# Swapping side chains on a ribonuclease H minibinder

Target, ribonuclease H from the Terrabacteria group: MTITAAADGSALGNPGPAGWAWYVDDSRWAAGGWPRNTNNVGELTAVLELLRATVDEDDDLLILCDSQYAIKACTEWMAGWKRKGWRKADGKPVMNVEIIKELDQALQGRPVKFQWVKGHVGHEMNEAADIRARTAAEAYQARRPAPGGPGWPGKPVTTVADVAAAEPEPPATLF

Starting binder, 73 residues: QDYYRRLLDDPAARAAAFARIAAHEATSDGAVYEYNPNGGAYSYIYGSSSPRRIRFSEDDADVFDRYEQLRRQ

Modelled complex:
Amino acid sequence: MTITAAADGSALGNPGPAGWAWYVDDSRWAAGGWPRNTNNVGELTAVLELLRATVDEDDDLLILCDSQYAIKACTEWMAGWKRKGWRKADGKPVMNVEIIKELDQALQGRPVKFQWVKGHVGHEMNEAADIRARTAAEAYQARRPAPGGPGWPGKPVTTVADVAAAEPEPPATLF
Amino acid sequence: QDYYRRLLDDPAARAAAFARIAAHEATSDGAVYEYNPNGGAYSYIYGSSSPRRIRFSEDDADVFDRYEQLRRQ
Repeated sequence: MTITAAADGSALGNPGPAGWAWYVDDSRWAAGGWPRNTNNVGELTAVLELLRATVDEDDDLLILCDSQYAIKACTEWMAGWKRKGWRKADGKPVMNVEIIKELDQALQGRPVKFQWVKGHVGHEMNEAADIRARTAAEAYQARRPAPGGPGWPGKPVTTVADVAAAEPEPPATLF
Repeated sequence: QDYYRRLLDDPAARAAAFARIAAHEATSDGAVYEYNPNGGAYSYIYGSSSPRRIRFSEDDADVFDRYEQLRRQ
């Protein structure tokens, strides 16, 4: 059958406290974050974590995502980057190359499709992932534990809240 | 690459590139993309009526990254 999941990232600032989440339903979701990252790393990480959580499933995977960057990196650009040794035309490494290489490995051998969804149409699953990613980013901004979610059945859930203590106390103006 | 720097450092060129991305998004609602593990190539399968009119390559990735970061502020 098909596992349908939403993946989303959020950042409070550019860069700034950031979160990622994937969501299938209220019993199957995960989230995490960093004291400082970009929204696009959050988007890519949400996809990567979903792929890793479902790695033992035989089901097809449909990933709902509101980021053309994340979708095209995973489906269109990766082959060219691999052929070019993960370098841009100017010789510099591809942006976000470390997580993109992990995505390449996680995608191999998987029947994965991506569907682009526009955020303004109130898609329930996309909204659920967005809220959880933003909640994680806010937890990192506040230096509090981020809710990690129940994860995937039979997989450990990882909470990344401990990194909140590494960020300086936020100024009041950041809220 | 000089093309990428020109796009991000020149307000008019940046606006034109961003308009191209926005036009692509406007025709992409519900578009489905497939990772093809058996063919070795990644490909677009189904979606909006005009998914291939506005073509992007891996050389456009940095401008996409910038577009999405700014759009979400």

The site includes a target strand (Val112 to Trp116), a helical face (Gln68, Tyr69, Lys72, Trp77, Trp81) and an acidic cluster (Asp8, Glu43, Asp66). The binder pairs its first strand with the target strand and lays its third helix across the helical face, reaching the cluster.

All structures and outcomes here are model predictions, untested by experiment. Each design swaps binder residues in the incumbent, the best design so far, and is compared with it.

## 1. E34K+E58Y+F64R

Binder Glu34 rests on target Lys113. In the third helix, Glu58 meets target Trp77, Gly80 and Trp81 and forms salt bridges with Arg83 and Lys84, while Phe64 lies against target Gln68, Lys72 and Trp77.

Introducing these swaps is predicted to lower binding sharply. No reliable pose emerges. Added positive charge near target lysines may contribute.

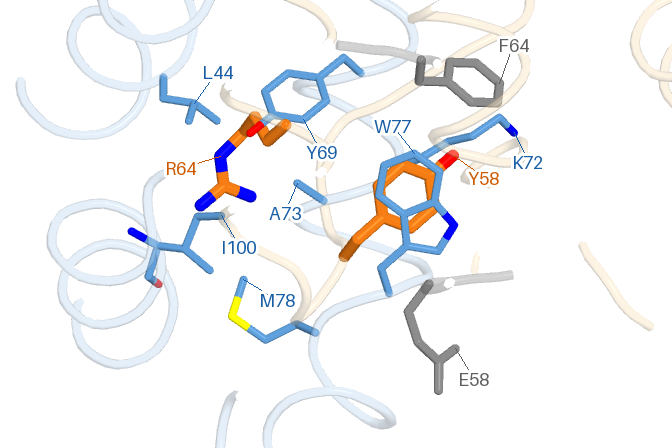
E58Y and F64R overlaid on the earlier pose near target Tyr69, Lys72 and Trp77, with old side chains gray, new ones orange and target residues blue. Dashes in these pictures mark polar contacts in a single prediction; some don't hold up in repeat predictions, and the text doesn't count them.

## 2. E34P+E58Q

Binder Glu34 sits in the pairing strand beside target Lys113, and Glu58 bridges to target Arg83 and Lys84.

The pair is predicted to impair binding. The pose shifts, Gln58 keeps the tryptophan contacts without the salt bridges, and binder Gly30 loses its hydrogen bonds to target Gln115 and Trp116. Proline may distort the strand, but the lost charge could also matter.

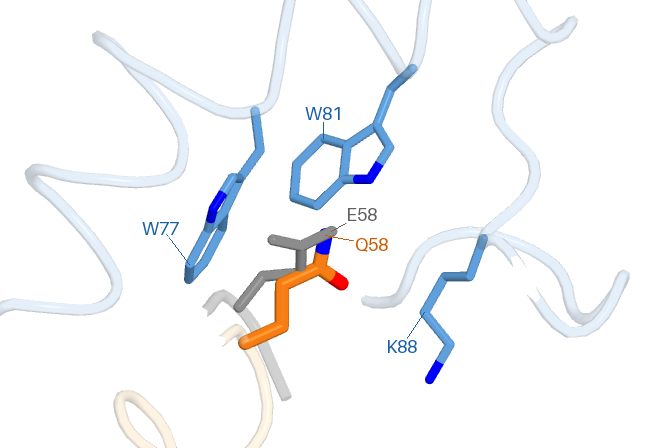
E58Q with target Trp77, Trp81 and Lys88, the old binder overlaid on the new pose.

## 3. E25L+F64L

Binder Glu25, in the second helix, contacts target Gln68 and Trp116. Phe64 covers target Gln68, Lys72 and Trp77.

The double substitution reduces predicted affinity. The binder has no dependable placement, and neither leucine can be singled out.

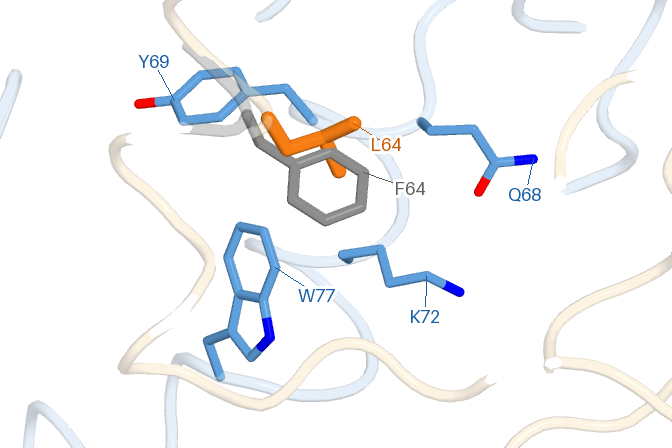
F64L with target Gln68, Tyr69, Lys72 and Trp77.

## 4. Q69E

Binder Gln69, late in the third helix, leans on target Asn14.

Once Q69E is introduced, the binder is predicted to be about as tight as before, and the incumbent stays. The similarly shaped glutamate keeps that contact, although binder Glu58 loses its bridge to target Arg83.

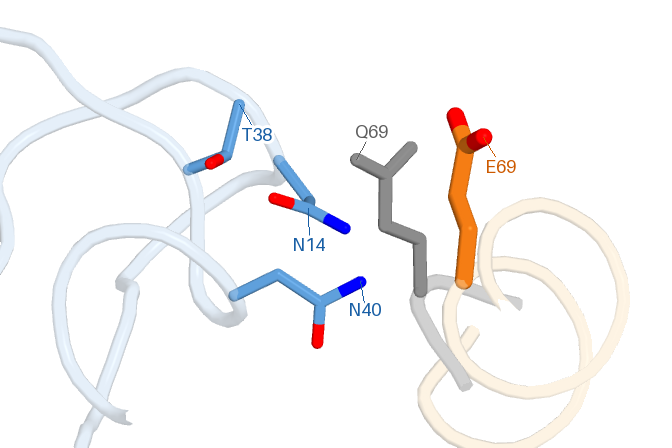
Q69E with target Asn14, Thr38 and Asn40.

## 5. R5L+F56M+F64K

Binder Arg5 has no stable target contact, loop residue Phe56 grazes target Lys72, Glu76 and Trp77, and Phe64 packs on the helical face.

The computed effect on binding is detrimental, and the pose is uncertain. Removing both aromatic rings is a plausible cause.

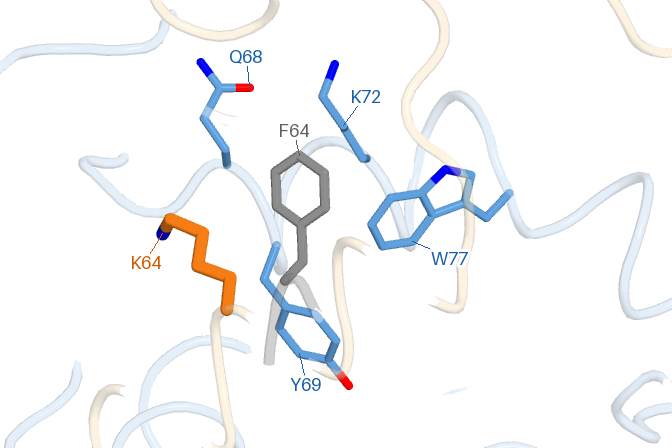
F64K overlaid on the earlier pose, with target Gln68, Tyr69, Lys72 and Trp77.

## 6. F56M

Binder Phe56, only lightly in contact with target Lys72, Glu76 and Trp77, now changes alone.

Introducing F56M is expected to lower binding. No convincing pose remains. The old contacts hardly explain this, though the ring may brace its loop.

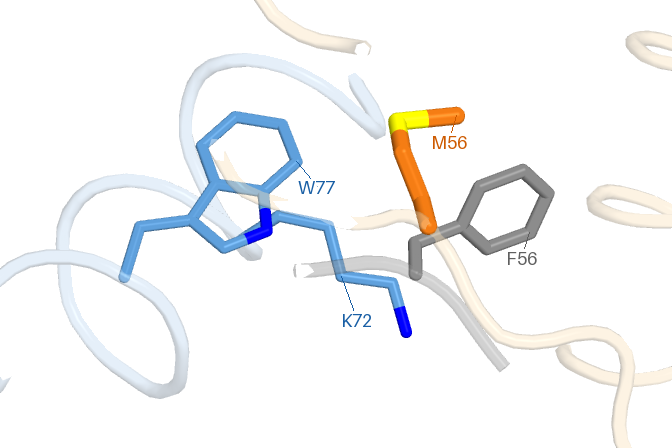
F56M with target Lys72 and Trp77.

## 7. H24Y

Binder His24, in the second helix, packs against and hydrogen-bonds to target Lys72.

H24Y is predicted to improve binding, and this design becomes the incumbent. Tyrosine keeps both interactions and also reaches target Gln68, suggesting that the longer side chain covers this face better. Binder Ser28 gains contact with target Trp116, while Glu58 loses its bridge to target Arg83.

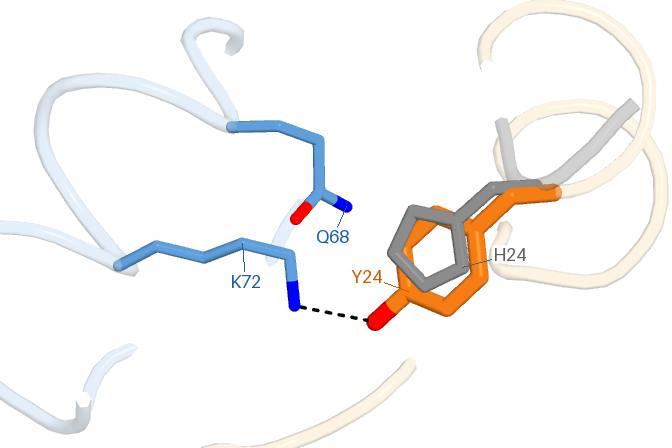
H24Y with target Gln68 and Lys72.

## 8. E58Q

In the incumbent, binder Glu58 lies on target Trp77 and Trp81 and pairs with Lys84.

The E58Q substitution greatly reduces predicted affinity. Glutamine still packs and hydrogen-bonds to the target's Trp81 backbone, but the salt bridge disappears, as does the bond from binder Gly30 to target Gln115. With shape nearly unchanged, the negative charge seems to be what matters.

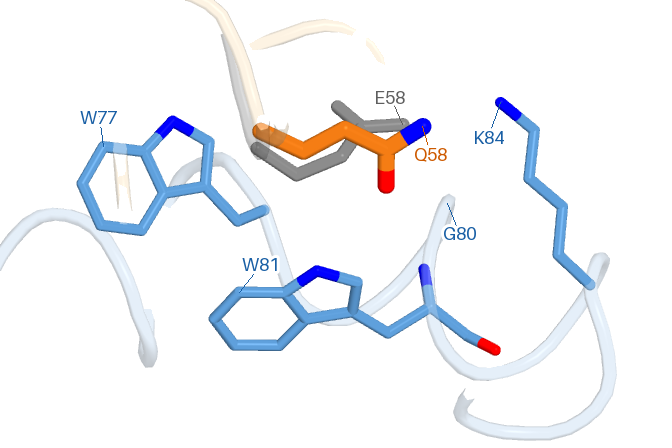
E58Q with target Trp77, Gly80, Trp81 and Lys84.

## 9. G30S+Y44M+F64V

Binder Gly30 makes backbone hydrogen bonds to target Gln115 and Trp116, Tyr44 skims target Lys113, and Phe64 contacts target Gln68, Tyr69, Lys72 and Trp77.

Once these swaps are introduced, the binder is predicted to be much weaker. Its placement is unresolved. Serine may strain the strand, or valine may leave a gap.

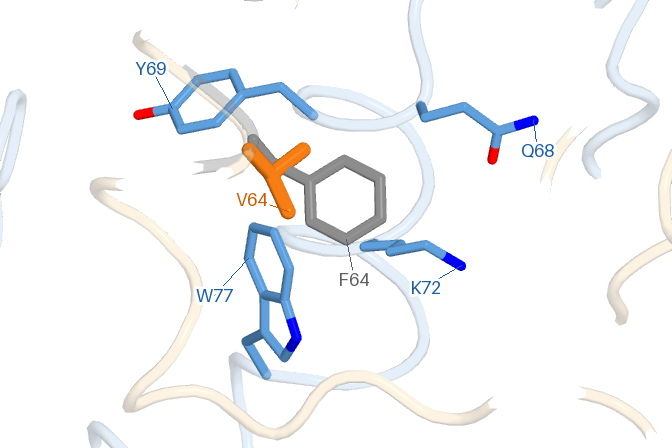
F64V with target Gln68, Tyr69, Lys72 and Trp77.

## 10. F64L

Binder Phe64, spanning target Gln68, Tyr69, Lys72 and Trp77, is the only residue swapped.

The modelled effect on binding is strongly detrimental. Leucine reaches only Trp77. Binder Phe56 gains contacts with target Lys72 and Trp77, but Gly30 loses its bond to target Gln115. Hydrophobicity alone appears insufficient here without a broad ring.

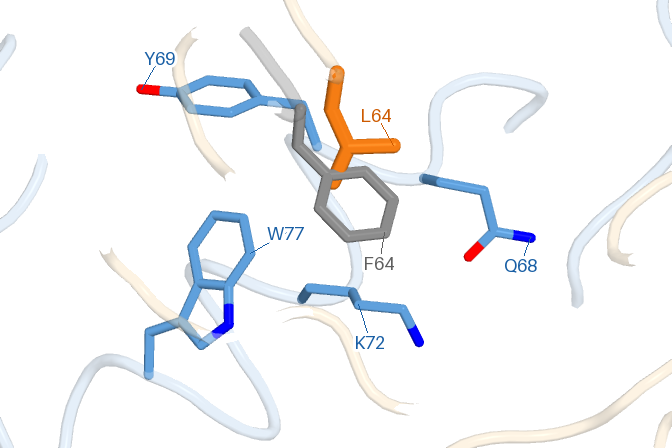
F64L with target Gln68, Tyr69, Lys72 and Trp77.

## 11. Q1P+Y33L+D65V

Binder Gln1 touches target Asp90. Binder Tyr33 hydrogen-bonds to target Gln68, packs on Ile71 and Thr75, and pairs backbones with Phe114. Binder Asp65 hydrogen-bonds to target Asn40 and contacts Tyr69 and Met95.

Introducing this set is predicted to lower binding steeply, with no trustworthy pose. Leucine and valine cannot make the old side-chain hydrogen bonds, which may explain it.

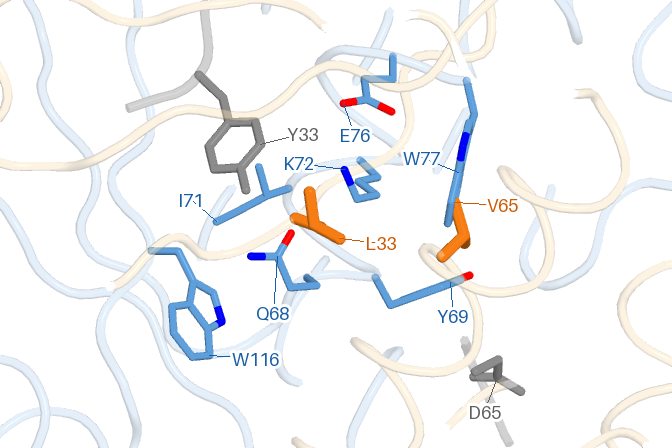
Y33L and D65V overlaid on the earlier pose, with target Gln68, Tyr69, Ile71 and Trp77.

## 12. R5E+R72K

Binder Arg5 brushes target Asp90. Binder Arg72 rests on target Asn39 and forms salt bridges with Asp8, Glu43 and Asp66.

The pair is expected to improve binding and is carried into the new incumbent. Lysine retains Asn39, Glu43 and Asp66 but gives up Asp8, while Glu5 has no persistent contact. The contacts do not explain the gain, and neither swap is isolated.

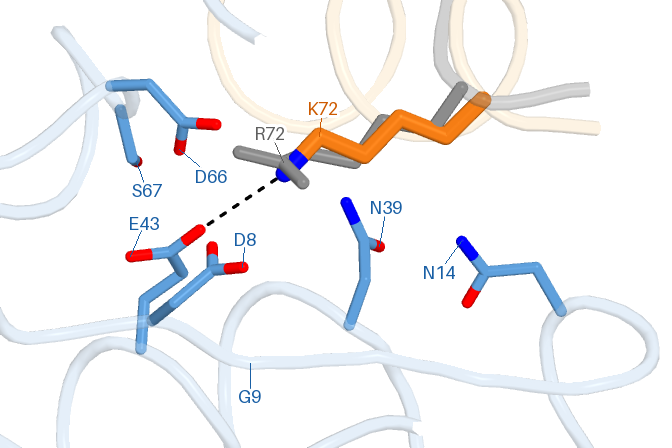
R72K with target Asp8, Asn39, Glu43 and Asp66.

## 13. N38W

Binder Asn38, in a loop, only just reaches target Ala79 and Arg83.

The N38W substitution is roughly neutral for predicted affinity, so the incumbent stands. Tryptophan merely grazes Ala79, apparently finding little surface to bury against.

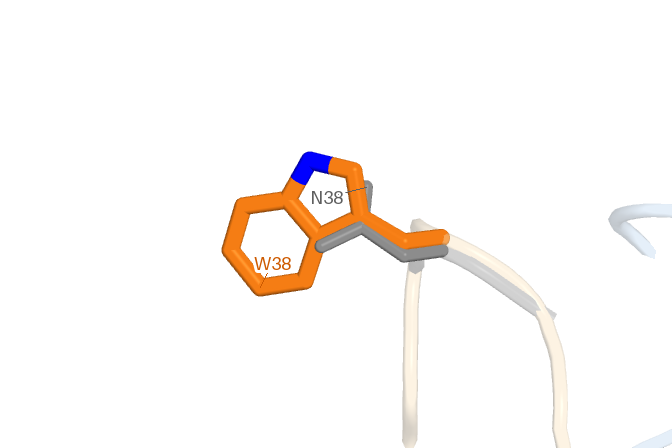
N38W, with no target residue close enough to be drawn.

## 14. G30R+P37F+A61Y

Binder Gly30 bonds to the target strand, Pro37 skims target Ala79, and Ala61 nestles against target Trp77 and Trp81.

Once these swaps are introduced, the binder is expected to be far weaker. No clear pose is found. Bulk at the closely held positions 30 or 61 may cause crowding.

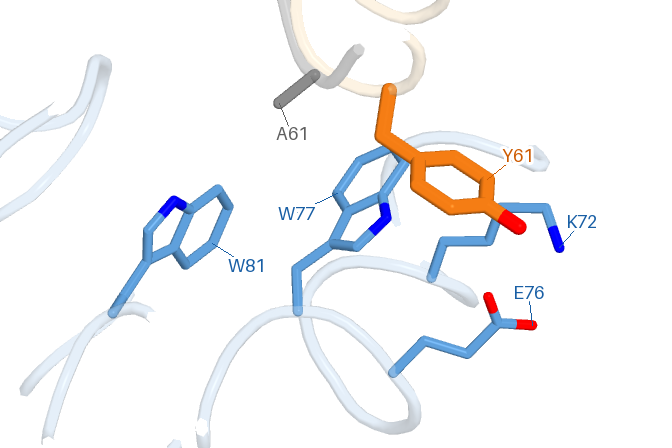
A61Y overlaid on the earlier pose, with target Lys72, Glu76, Trp77 and Trp81.

## 15. Y4L+F64Y+R66Y

Binder Tyr4 and Arg66 make no lasting target contacts, while Phe64 lies on target Gln68, Lys72 and Trp77.

The predicted effect on binding is favorable, and all three swaps enter the incumbent. Tyr64 keeps a ring against Gln68 and Trp77. Binder Phe56 now packs on target Lys72 and makes a backbone hydrogen bond to Trp77, while Asp65 loses target Met95. Leu4 and Tyr66 stay off the interface but could act through the fold, so the credit cannot be assigned.

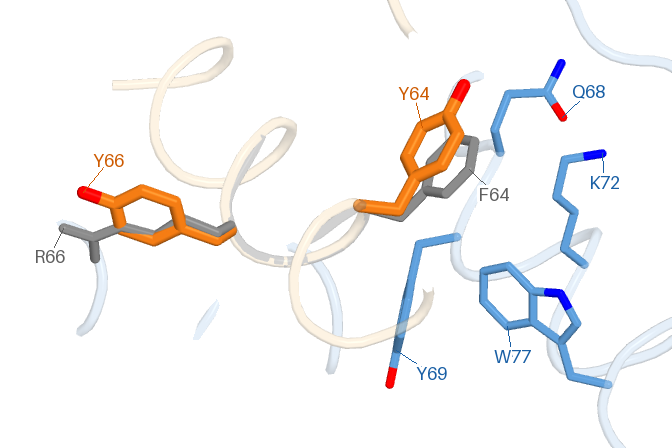
F64Y and R66Y with target Gln68, Tyr69, Lys72 and Trp77.

## 16. S57T

Binder Ser57, just before the third helix, hydrogen-bonds through its backbone to target Trp77.

Introducing S57T should leave predicted binding about the same, and the incumbent is kept. Threonine retains the bond, presumably because it does not depend on the side chain.

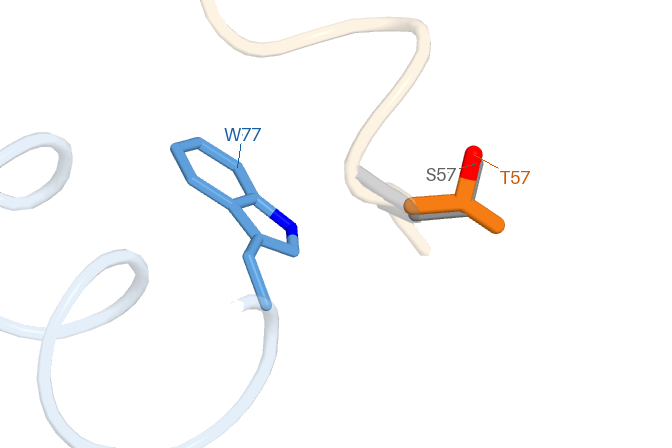
S57T with target Trp77.

## 17. A61R

Binder Ala61 sets its methyl group against target Trp77 and Trp81.

A61R is predicted to impair binding severely. The model cannot place the binder reliably. As the A61Y combination also suggests, there seems to be little room for a large side chain.

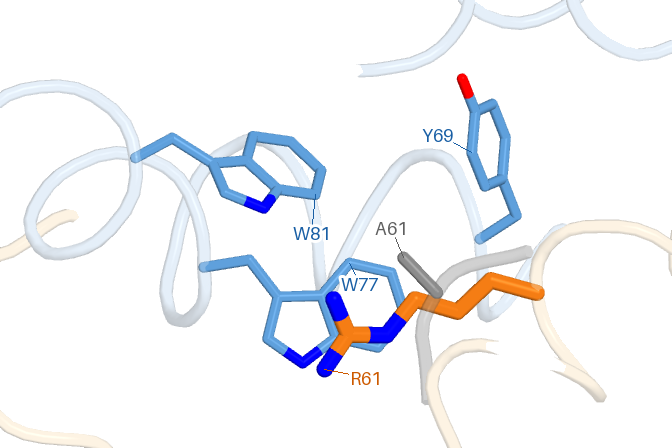
A61R with target Tyr69, Trp77 and Trp81.

## What this target wants

The best design carries Y4L+R5E+H24Y+F64Y+R66Y+R72K: QDYLERLLDDPAARAAAFARIAAYEATSDGAVYEYNPNGGAYSYIYGSSSPRRIRFSEDDADVYDYYEQLRKQ

It is predicted to bind far better than the start, with a confidently modelled interface in which binder Glu5 now pairs with target Lys92.

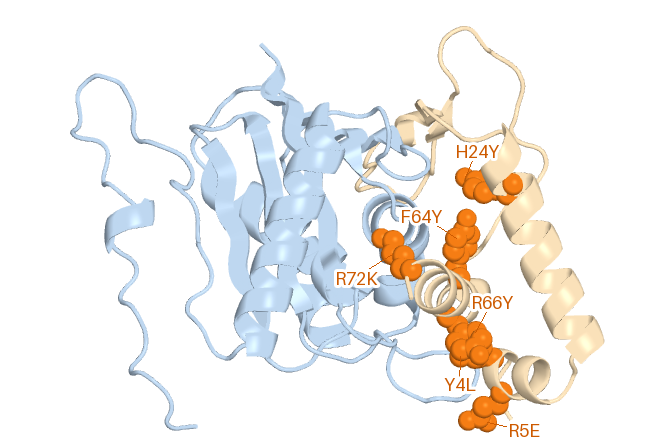
The final complex, with the target pale blue, the binder pale orange and side chains that differ from the start as orange spheres.

The predictions favor aromatic binder residues along the target's helical face: tyrosine at 24, phenylalanine at 56, and phenylalanine or tyrosine at 64. They favor a small residue at 61 against the target tryptophans, and a negative charge at 58 beside target Lys84. The better designs also keep a positive charge at 72 facing the acidic cluster, strand pairing from Gly30 to Tyr35, and hydrogen-bonding side chains at 33, 65 and 68, though no variant isolates these features.

Similar side chains appear tolerated at binder positions 57 and 69, and extra bulk at 38 adds little. The predictions argue against replacing the rings at 56 or 64 with nonaromatic residues, neutralizing Glu58 or enlarging Ala61. Less certainly, they discourage replacing Gly30 or putting proline in the pairing strand.